# Replacements in a minibinder for a LuxR-related regulator

The target is a LuxR C-terminal-related transcriptional regulator from Betaproteobacteria, possibly one domain of it.

Target sequence: MATRLATLSDREREVLDRILEGKPTRQIADELRISVKTVEFHRARIREKLAVASLAQLFRLFIPAVSDA

Starting binder sequence: SEEIRQEIREIENDIAELEENLVELRELEEEVKRLIRRVIRAGPSARNRRLLAELRFQLWLIQLTIRRFVKNVPQQKVLLAQKKAELAAAEA

In silico complex, binder last:
């Protein structure tokens, strides 16, 4: 999972950091001075590179496995 | 007017995104709490101490993110209400 994080571009990391701060897409676009459409493109790339469909799935990547037995 | 309607739709989309993330994060928070209880019930060991520390750190991060989202949602709802009132005045 750490290997997948290394595949993010600088811009994708800037978007991810703001997603983790709870900022909506419009605010991210304003802060990075790019369009909402461009932010959505980066969000899709992040999901693809990390193989996650949601923010919760992103957090799950860092949750260690706990054995039932 | 159409510009105000578009702003309303954009704010509604932002709120929906925040609320969807919040629901999923709260579900994950509860799952991690359950995992922590399982590790505690399994008893002390060097492995379980490391596992518990990792789970507690991840729980803290999830809870921090939830607090950020909870803070942002009412701000967006106030903005939405203001824009809806602006639209009603423009169309009166």
């Amino acid at each position: 999972m750490a290997t997948r994080l290394a595949t993010l571009s600088d811009r994708e990391r800037e978007v991810l950091d703001r997603i983790l701060e709870g900022k909506p897409t419009r605010q991210i676009a304003d802060e990075l001075r790019i369009s909402v459409k461009t932010v959505e493109f980066h969000r899709a790339r992040i999901r693809e590179k990390l193989a996650v469909a949601s923010l919760a799935q992103l957090f799950r990547l860092f949750i260690p496995a706990v054995s039932d037995a | 007017s159409e510009e105000i309607r578009q702003e309303i739709r954009e704010i509604e989309n932002d709120i929906a995104e925040l609320e969807e993330n919040l629901v999923e994060l709260r579900e994950l928070e509860e799952e991690v709490k359950r995992l922590i209880r399982r590790v505690i019930r399994a008893g002390p060991s060097a492995r379980n101490r490391r596992l518990l520390a990792e789970l507690r750190f991840q729980l803290w991060l999830i809870q921090l993110t939830i607090r950020r989202f909870v803070k942002n949602v009412p701000q967006q709802k106030v903005l939405l209400a203001q824009k809806k009132a602006e639209l009603a005045a423009a169309e009166a």

All structures and binding effects described here are computed; none were measured.

## Round 1

Q: What do Ile11 to Glu and Arg38 to Lys do in the binder's first helix?

A: Predicted binding is about the same, so the starting binder remains the working design. Glu11 gives up a faint contact with target Arg26. Lys38 rests against target Val66 without arginine's hydrogen bond to its backbone, suggesting that this bond is dispensable.

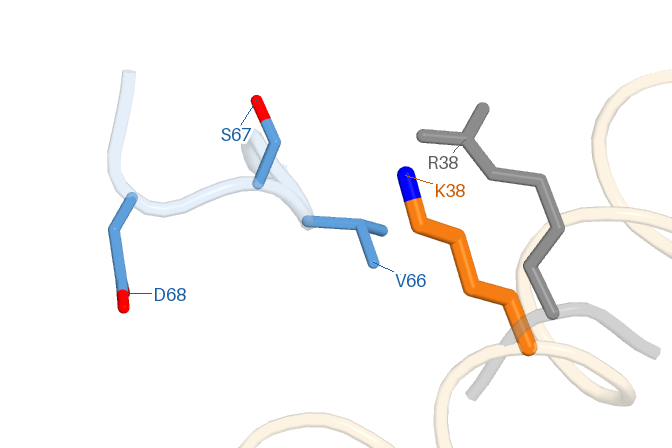
Arg38 to Lys beside target Val66, Ser67 and Asp68, with the old side chain gray, the new one orange and target residues blue. Throughout, dashed lines are the polar contacts of just the one model drawn; some don't hold up in repeat predictions, and the text doesn't count them.

## Round 2

Q: How does the binder respond to Val39 to Tyr in the first helix and Arg68 to Ile in the second?

A: The result is a large predicted loss, and the pair is dropped. Val39 lay against target Val66, while Arg68 touched target Glu21 and hydrogen-bonded to the Leu20 backbone. The variant cannot be placed reliably, so crowding by tyrosine and the missing bond are only possible explanations.

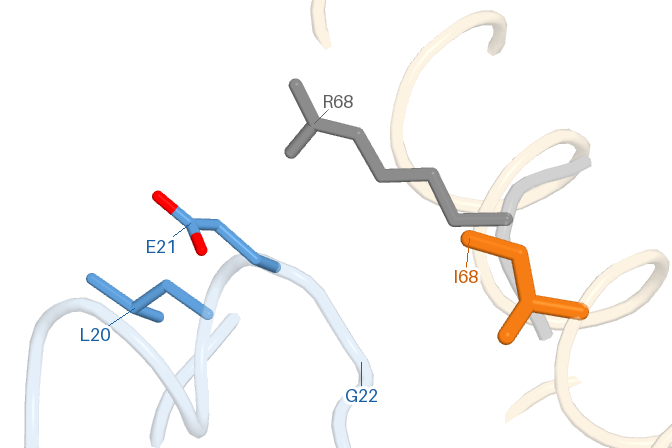
Arg68 to Ile near target Leu20, Glu21 and Gly22.

## Round 3

Q: What about Leu35 to Phe in the first helix, with Arg68 to His and Leu79 to Tyr in the second?

A: The prediction hardly moves, and none is kept. Phe35 shifts from target Val66 to Ala65, binder Val39 loses Val66, and Tyr79 makes fuller contact with target Arg26. His68 still touches target Glu21 but lacks the bond to Leu20, so that bond seems an unlikely sole cause of round 2's loss.

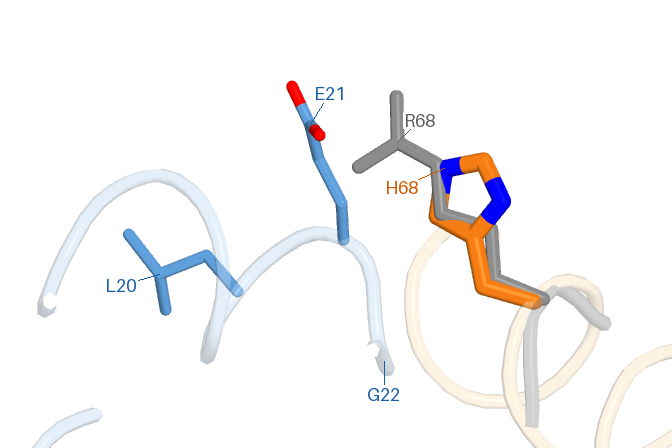
Arg68 to His near target Leu20, Glu21 and Gly22.

## Round 4

Q: Do Glu24 to Gln and Leu35 to Ile, both in the first helix, matter?

A: They are computed to be neutral and are set aside. Gln24 keeps the hydrogen bond to target Ser54, which needs no charge, and Ile35 offers target Val66 a hydrophobic surface much like leucine's.

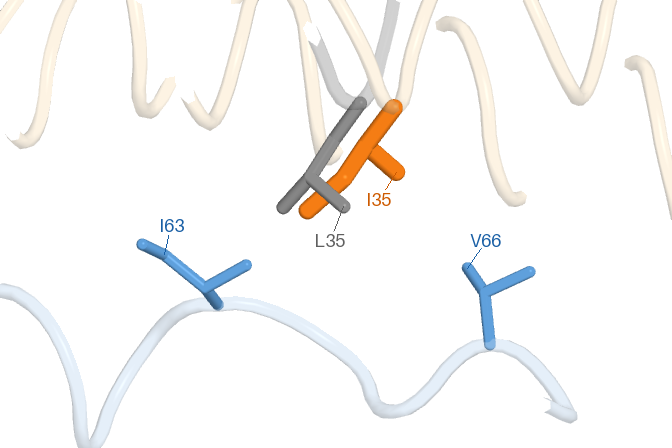
Leu35 to Ile beside target Ile63 and Val66.

## Round 5

Q: What follows from Asn21 to Asp in the first helix?

A: There is no clear predicted change, and asparagine stays. It lay against target Leu55, whereas aspartate only grazes Leu55 and Ser54; binder Asp14 also loses target Pro24. A charge is a poor partner for leucine, but appears tolerated here.

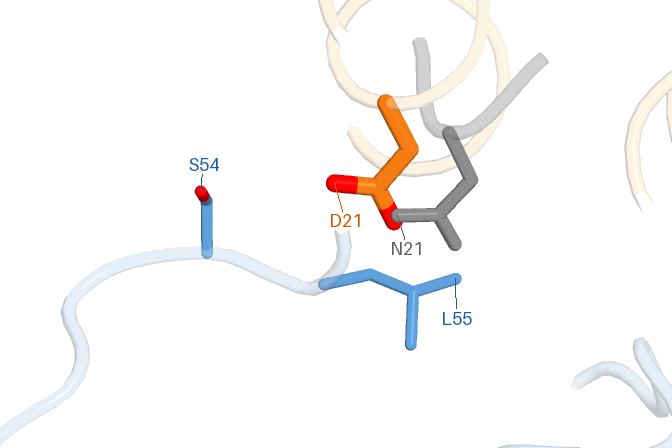
Asn21 to Asp beside target Ser54 and Leu55.

## Round 6

Q: How does Leu25 to Asn in the first helix fare with Gln58 to Phe and Gln76 to Tyr in the second?

A: The set is computed to be strongly unfavorable and is discarded. Leu25 covered target Phe59, Gln58 met target Phe62, and Gln76 brushed target Arg26. No dependable complex emerges. A polar group facing Phe59 is a plausible cause, though the added rings could contribute.

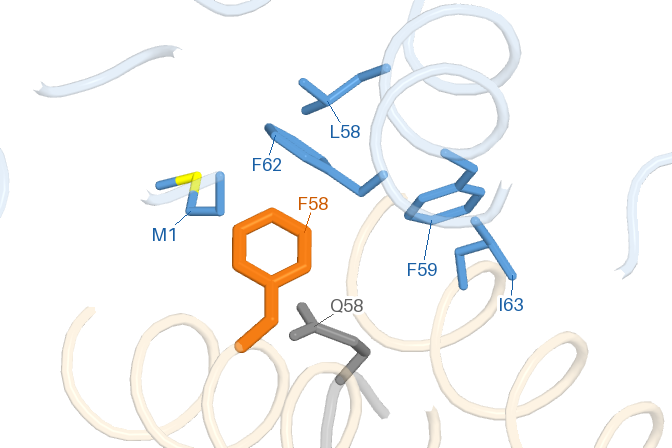
Gln58 to Phe near target Phe59, Phe62 and Ile63.

## Round 7

Q: What happens with Asp14 to Phe, Asn21 to Phe and Leu25 to Glu along the first helix?

A: A large predicted loss rules them out. Asp14 touched target Pro24 and formed a salt bridge with Arg26; Asn21 met target Leu55, and Leu25 met Phe59. The new binding geometry is uncertain, but removing a salt bridge and charging a hydrophobic contact could each be costly.

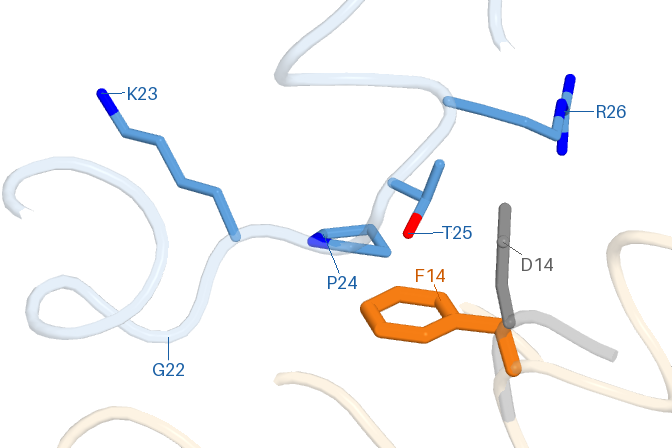
Asp14 to Phe, laid onto the earlier design's pose, near target Pro24, Thr25 and Arg26.

## Round 8

Q: What is the effect of Leu18 to Glu, Glu24 to Arg and Arg38 to Glu in the first helix?

A: Together they are computed to be unfavorable and are not retained. Position 18 trades a light touch on target Gly22 for one on Pro24. Arg24 lies against target Ala56 instead of bonding to Ser54. Glu38 touches target Val66 without the backbone bond, and its charge may repel nearby target Asp68. Binder Asn72 also loses its bond to the target Gly22 backbone, and no single cause stands out.

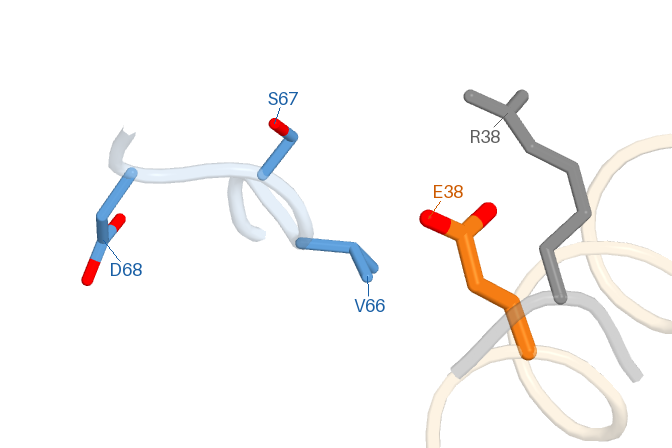
Arg38 to Glu beside target Val66, Ser67 and Asp68.

## Round 9

Q: What comes of Ile11 to Thr in the first helix and Gln76 to Thr in the second?

A: This is a predicted gain, and the variant becomes the working design. Both old residues skimmed target Arg26; Thr11 has no lasting contact, and Thr76 skims target Pro24. Binder Asn21 loses target Leu55, but binder Asp14 gains hydrogen bonds to the side chain and backbone of target Thr25. The smaller residues may let Asp14 settle closer.

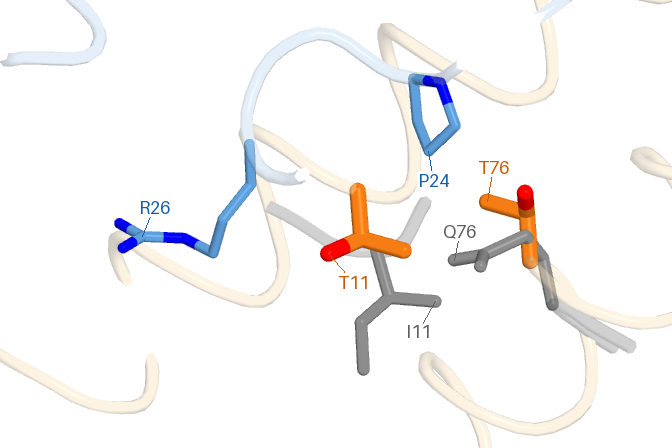
Gln76 to Thr and Ile11 to Thr near target Pro24 and Arg26.

## Round 10

Q: How do Leu55 to Met and Gln58 to Trp play out in the binder's second helix?

A: They bring a predicted loss and are dropped. Met55 preserves contact with target Pro64. Where glutamine met only target Phe62, Trp58 also reaches Phe59 and Ile63 and bonds to the Phe62 backbone. However, binder Arg38 loses a salt bridge with target Asp68, and binder Leu51 loses target Val66. The bulky ring may displace that target loop.

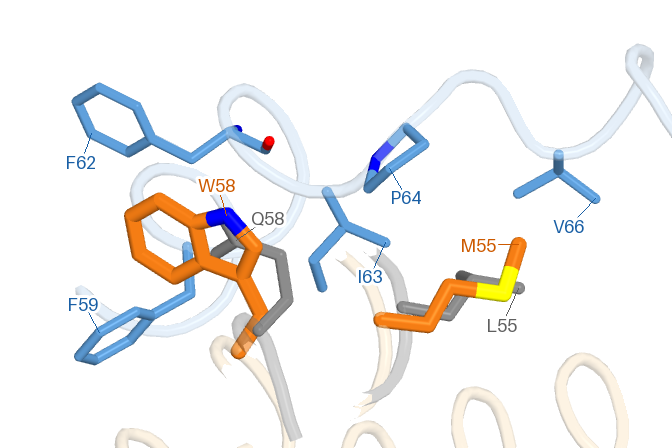
Gln58 to Trp and Leu55 to Met near target Phe59, Phe62, Ile63, Pro64 and Val66.

## Round 11

Q: What if Glu17 to Trp in the first helix accompanies Thr76 to Gln in the second?

A: Computed binding stays level, and the working design is unchanged. Trp17 exchanges a salt bridge with target Arg43 for hydrophobic contact with Ile19 and Leu55. Gln76 rests on target Pro24, binder Asn21 regains target Leu55, and binder Leu51 loses target Val66. These effects may cancel.

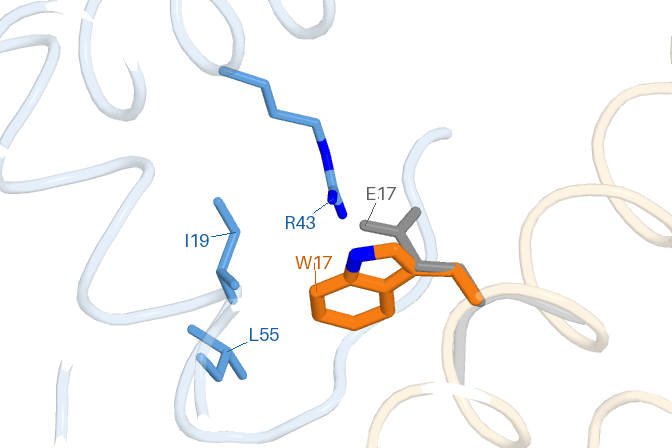
Glu17 to Trp near target Ile19, Arg43 and Leu55.

## Round 12

Q: Where do Glu7 to Leu in the first helix and Gln58 to Thr in the second lead?

A: The pair is computed to be unfavorable and is left behind. Leu7 contacts target Arg26 more fully than glutamate did, but cannot complement its charge. Thr58 bonds to the backbone of target Phe62 instead of lying against that residue. Either trade could be responsible.

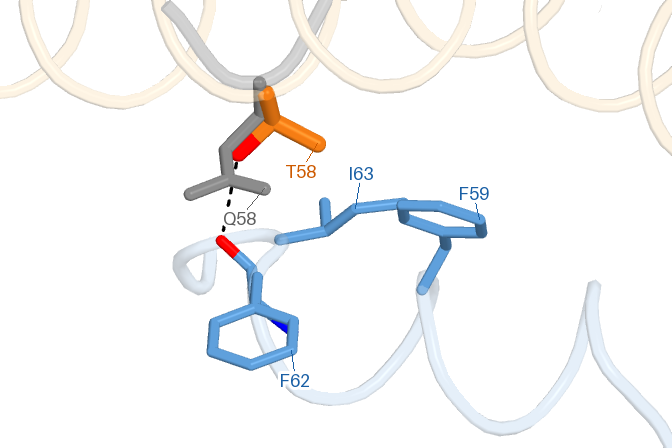
Gln58 to Thr near target Phe59, Phe62 and Ile63.

## Round 13

Q: What does Phe69 to Tyr do in the second helix?

A: It is computed to be favorable and joins the working design. The ring keeps its contacts with target Gly22 and Leu55 and adds a hydrogen bond to the Ile19 backbone, so the hydroxyl probably supplies an anchor without sacrificing packing. Elsewhere, binder Glu7 gains a salt bridge with target Arg26, binder Asn21 regains target Leu55, and binder Arg68 bonds to the target Leu20 backbone.

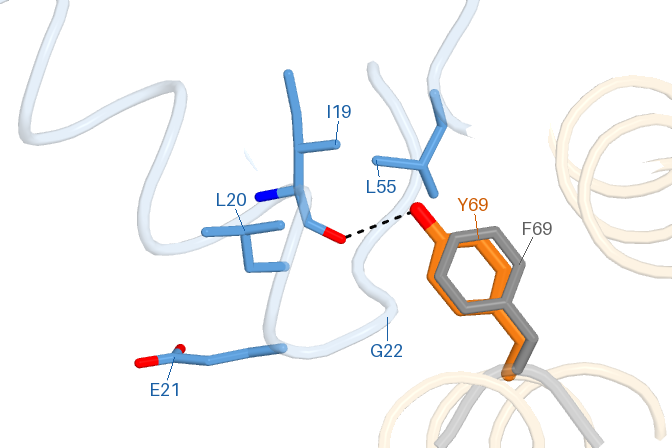
Phe69 to Tyr near target Ile19, Gly22 and Leu55.

## Round 14

Q: How is Thr65 to Ser received in the second helix?

A: It produces a large predicted loss, so threonine stays. Serine still touches target Phe59 and bonds to the Leu20 backbone, while binder Arg68 and Glu24 lose their bonds to target Leu20 and Ser54. Threonine's methyl group may fill space beside Phe59, though the contacts do not fully explain so large an effect.

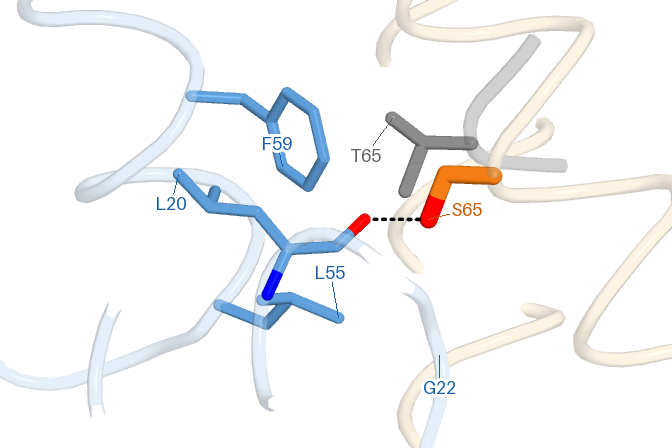
Thr65 to Ser near target Leu20, Leu55 and Phe59.

## Round 15

Q: And Glu12 to Lys in the first helix together with Thr65 to Ser?

A: This too is computed to be strongly unfavorable and is discarded. Position 12 has no stable target contact either way. Ser65 keeps target Phe59, but binder Asp14 and Glu24 lose bonds to the target's Thr25 backbone and Ser54. Given round 14, serine is the likely cause.

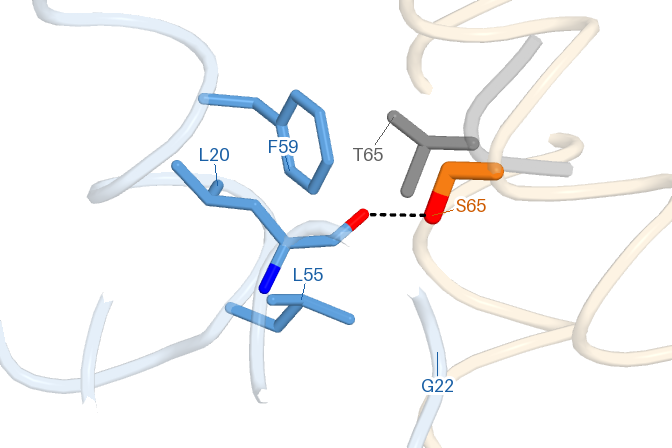
Thr65 to Ser beside target Leu20, Gly22, Leu55 and Phe59.

## Round 16

Q: What about Glu30 to Gln in the first helix, with Ile62 to Met and Thr65 to Ser in the second?

A: The predicted loss is smaller but still clear, and none is kept. Position 30 remains out of steady contact. Met62 and Ser65 both keep target Phe59, and Ser65 again bonds to target Leu20 as binder Arg68 lets go. Flexible methionine might partly make up for the missing methyl, but its effect is not isolated.

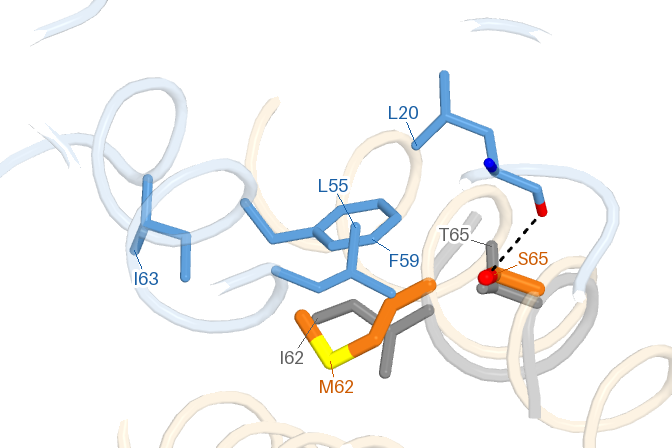
Thr65 to Ser and Ile62 to Met near target Leu20, Leu55, Phe59 and Ile63.

## Round 17

Q: What does Leu25 to Arg do in the first helix?

A: On its own it causes a large predicted loss, and leucine stays. Leu25 nestled against target Leu55 and Phe59; with arginine, no trustworthy complex is found. Alongside the asparagine and glutamate variants, this suggests that the site needs a nonpolar side chain.

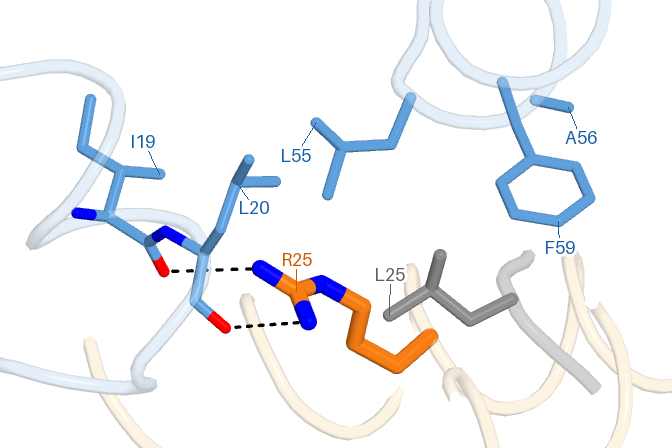
Leu25 to Arg near target Leu55, Ala56 and Phe59.

## Round 18

Q: How do Leu51 to Thr, Ile62 to Met and Arg68 to Gly act in the second helix?

A: They give a predicted gain and are carried forward. Thr51 only brushes the target's Pro64 to Val66 loop, where leucine sat firmly, and Met62 keeps target Phe59. Gly68 gives up the bond to the target Leu20 backbone and merely grazes Glu21 and Gly22. Binder Thr65 now touches Leu20 and bonds to its backbone, perhaps because arginine's removal makes room. The gain comes despite binder Glu24 losing its bond to target Ser54 and binder Glu17 nearing target Glu40, and cannot be assigned to one replacement.

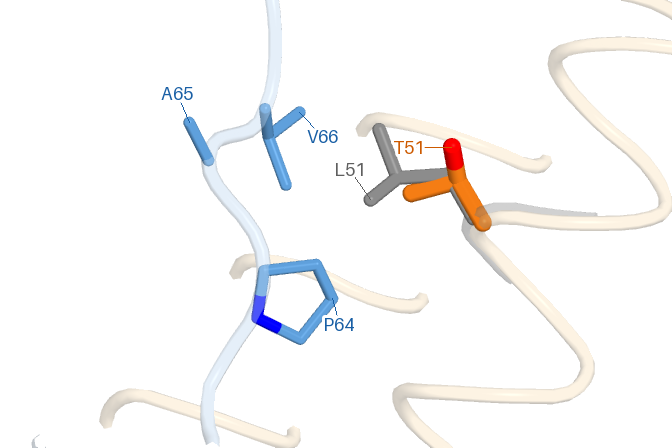
Leu51 to Thr beside target Pro64, Ala65 and Val66.

## The resulting design

The best design overall carries Ile11 to Thr, Leu51 to Thr, Ile62 to Met, Arg68 to Gly, Phe69 to Tyr and Gln76 to Thr. Together they give a large predicted gain over the start, with a confidently modelled interface.

Final binder sequence: SEEIRQEIRETENDIAELEENLVELRELEEEVKRLIRRVIRAGPSARNRRTLAELRFQLWLMQLTIRGYVKNVPQTKVLLAQKKAELAAAEA

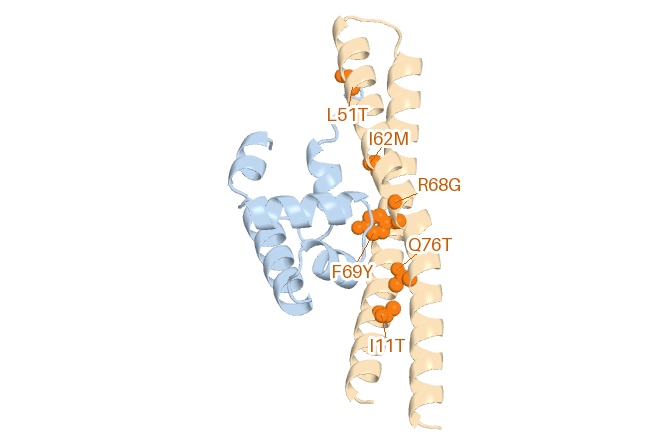
The final complex, with the target pale blue, the binder pale orange and side chains that differ from the start as orange spheres.

## What this target wants

The predictions favor a hydrophobic center, with binder Leu25, Leu28 and Met62 around target Phe59, and Leu25 also covering target Leu55. Binder Val32, Leu35, Val39 and Leu55 extend this surface along the target's Ile63 to Val66 loop.

Beside that center, they favor side chains that both pack and hydrogen-bond to the target backbone: Thr65 with target Leu20, Tyr69 with target Ile19, and Asn72 with target Gly22. Binder Asp14 anchors to the backbone of target Thr25 and Arg26. Around the rim, binder Glu10, Glu17, Glu31 and Arg38 complement target Arg26, Arg43, Arg60 and Asp68, respectively. Small residues at binder positions 11, 51, 68 and 76 accompanied predicted gains, though only in combinations.

The predictions argue most clearly against polar or charged residues at binder position 25 and serine at 65. Replacing binder Gln58 also calls for caution: every variant that did so was a predicted loss, although each carried other replacements too.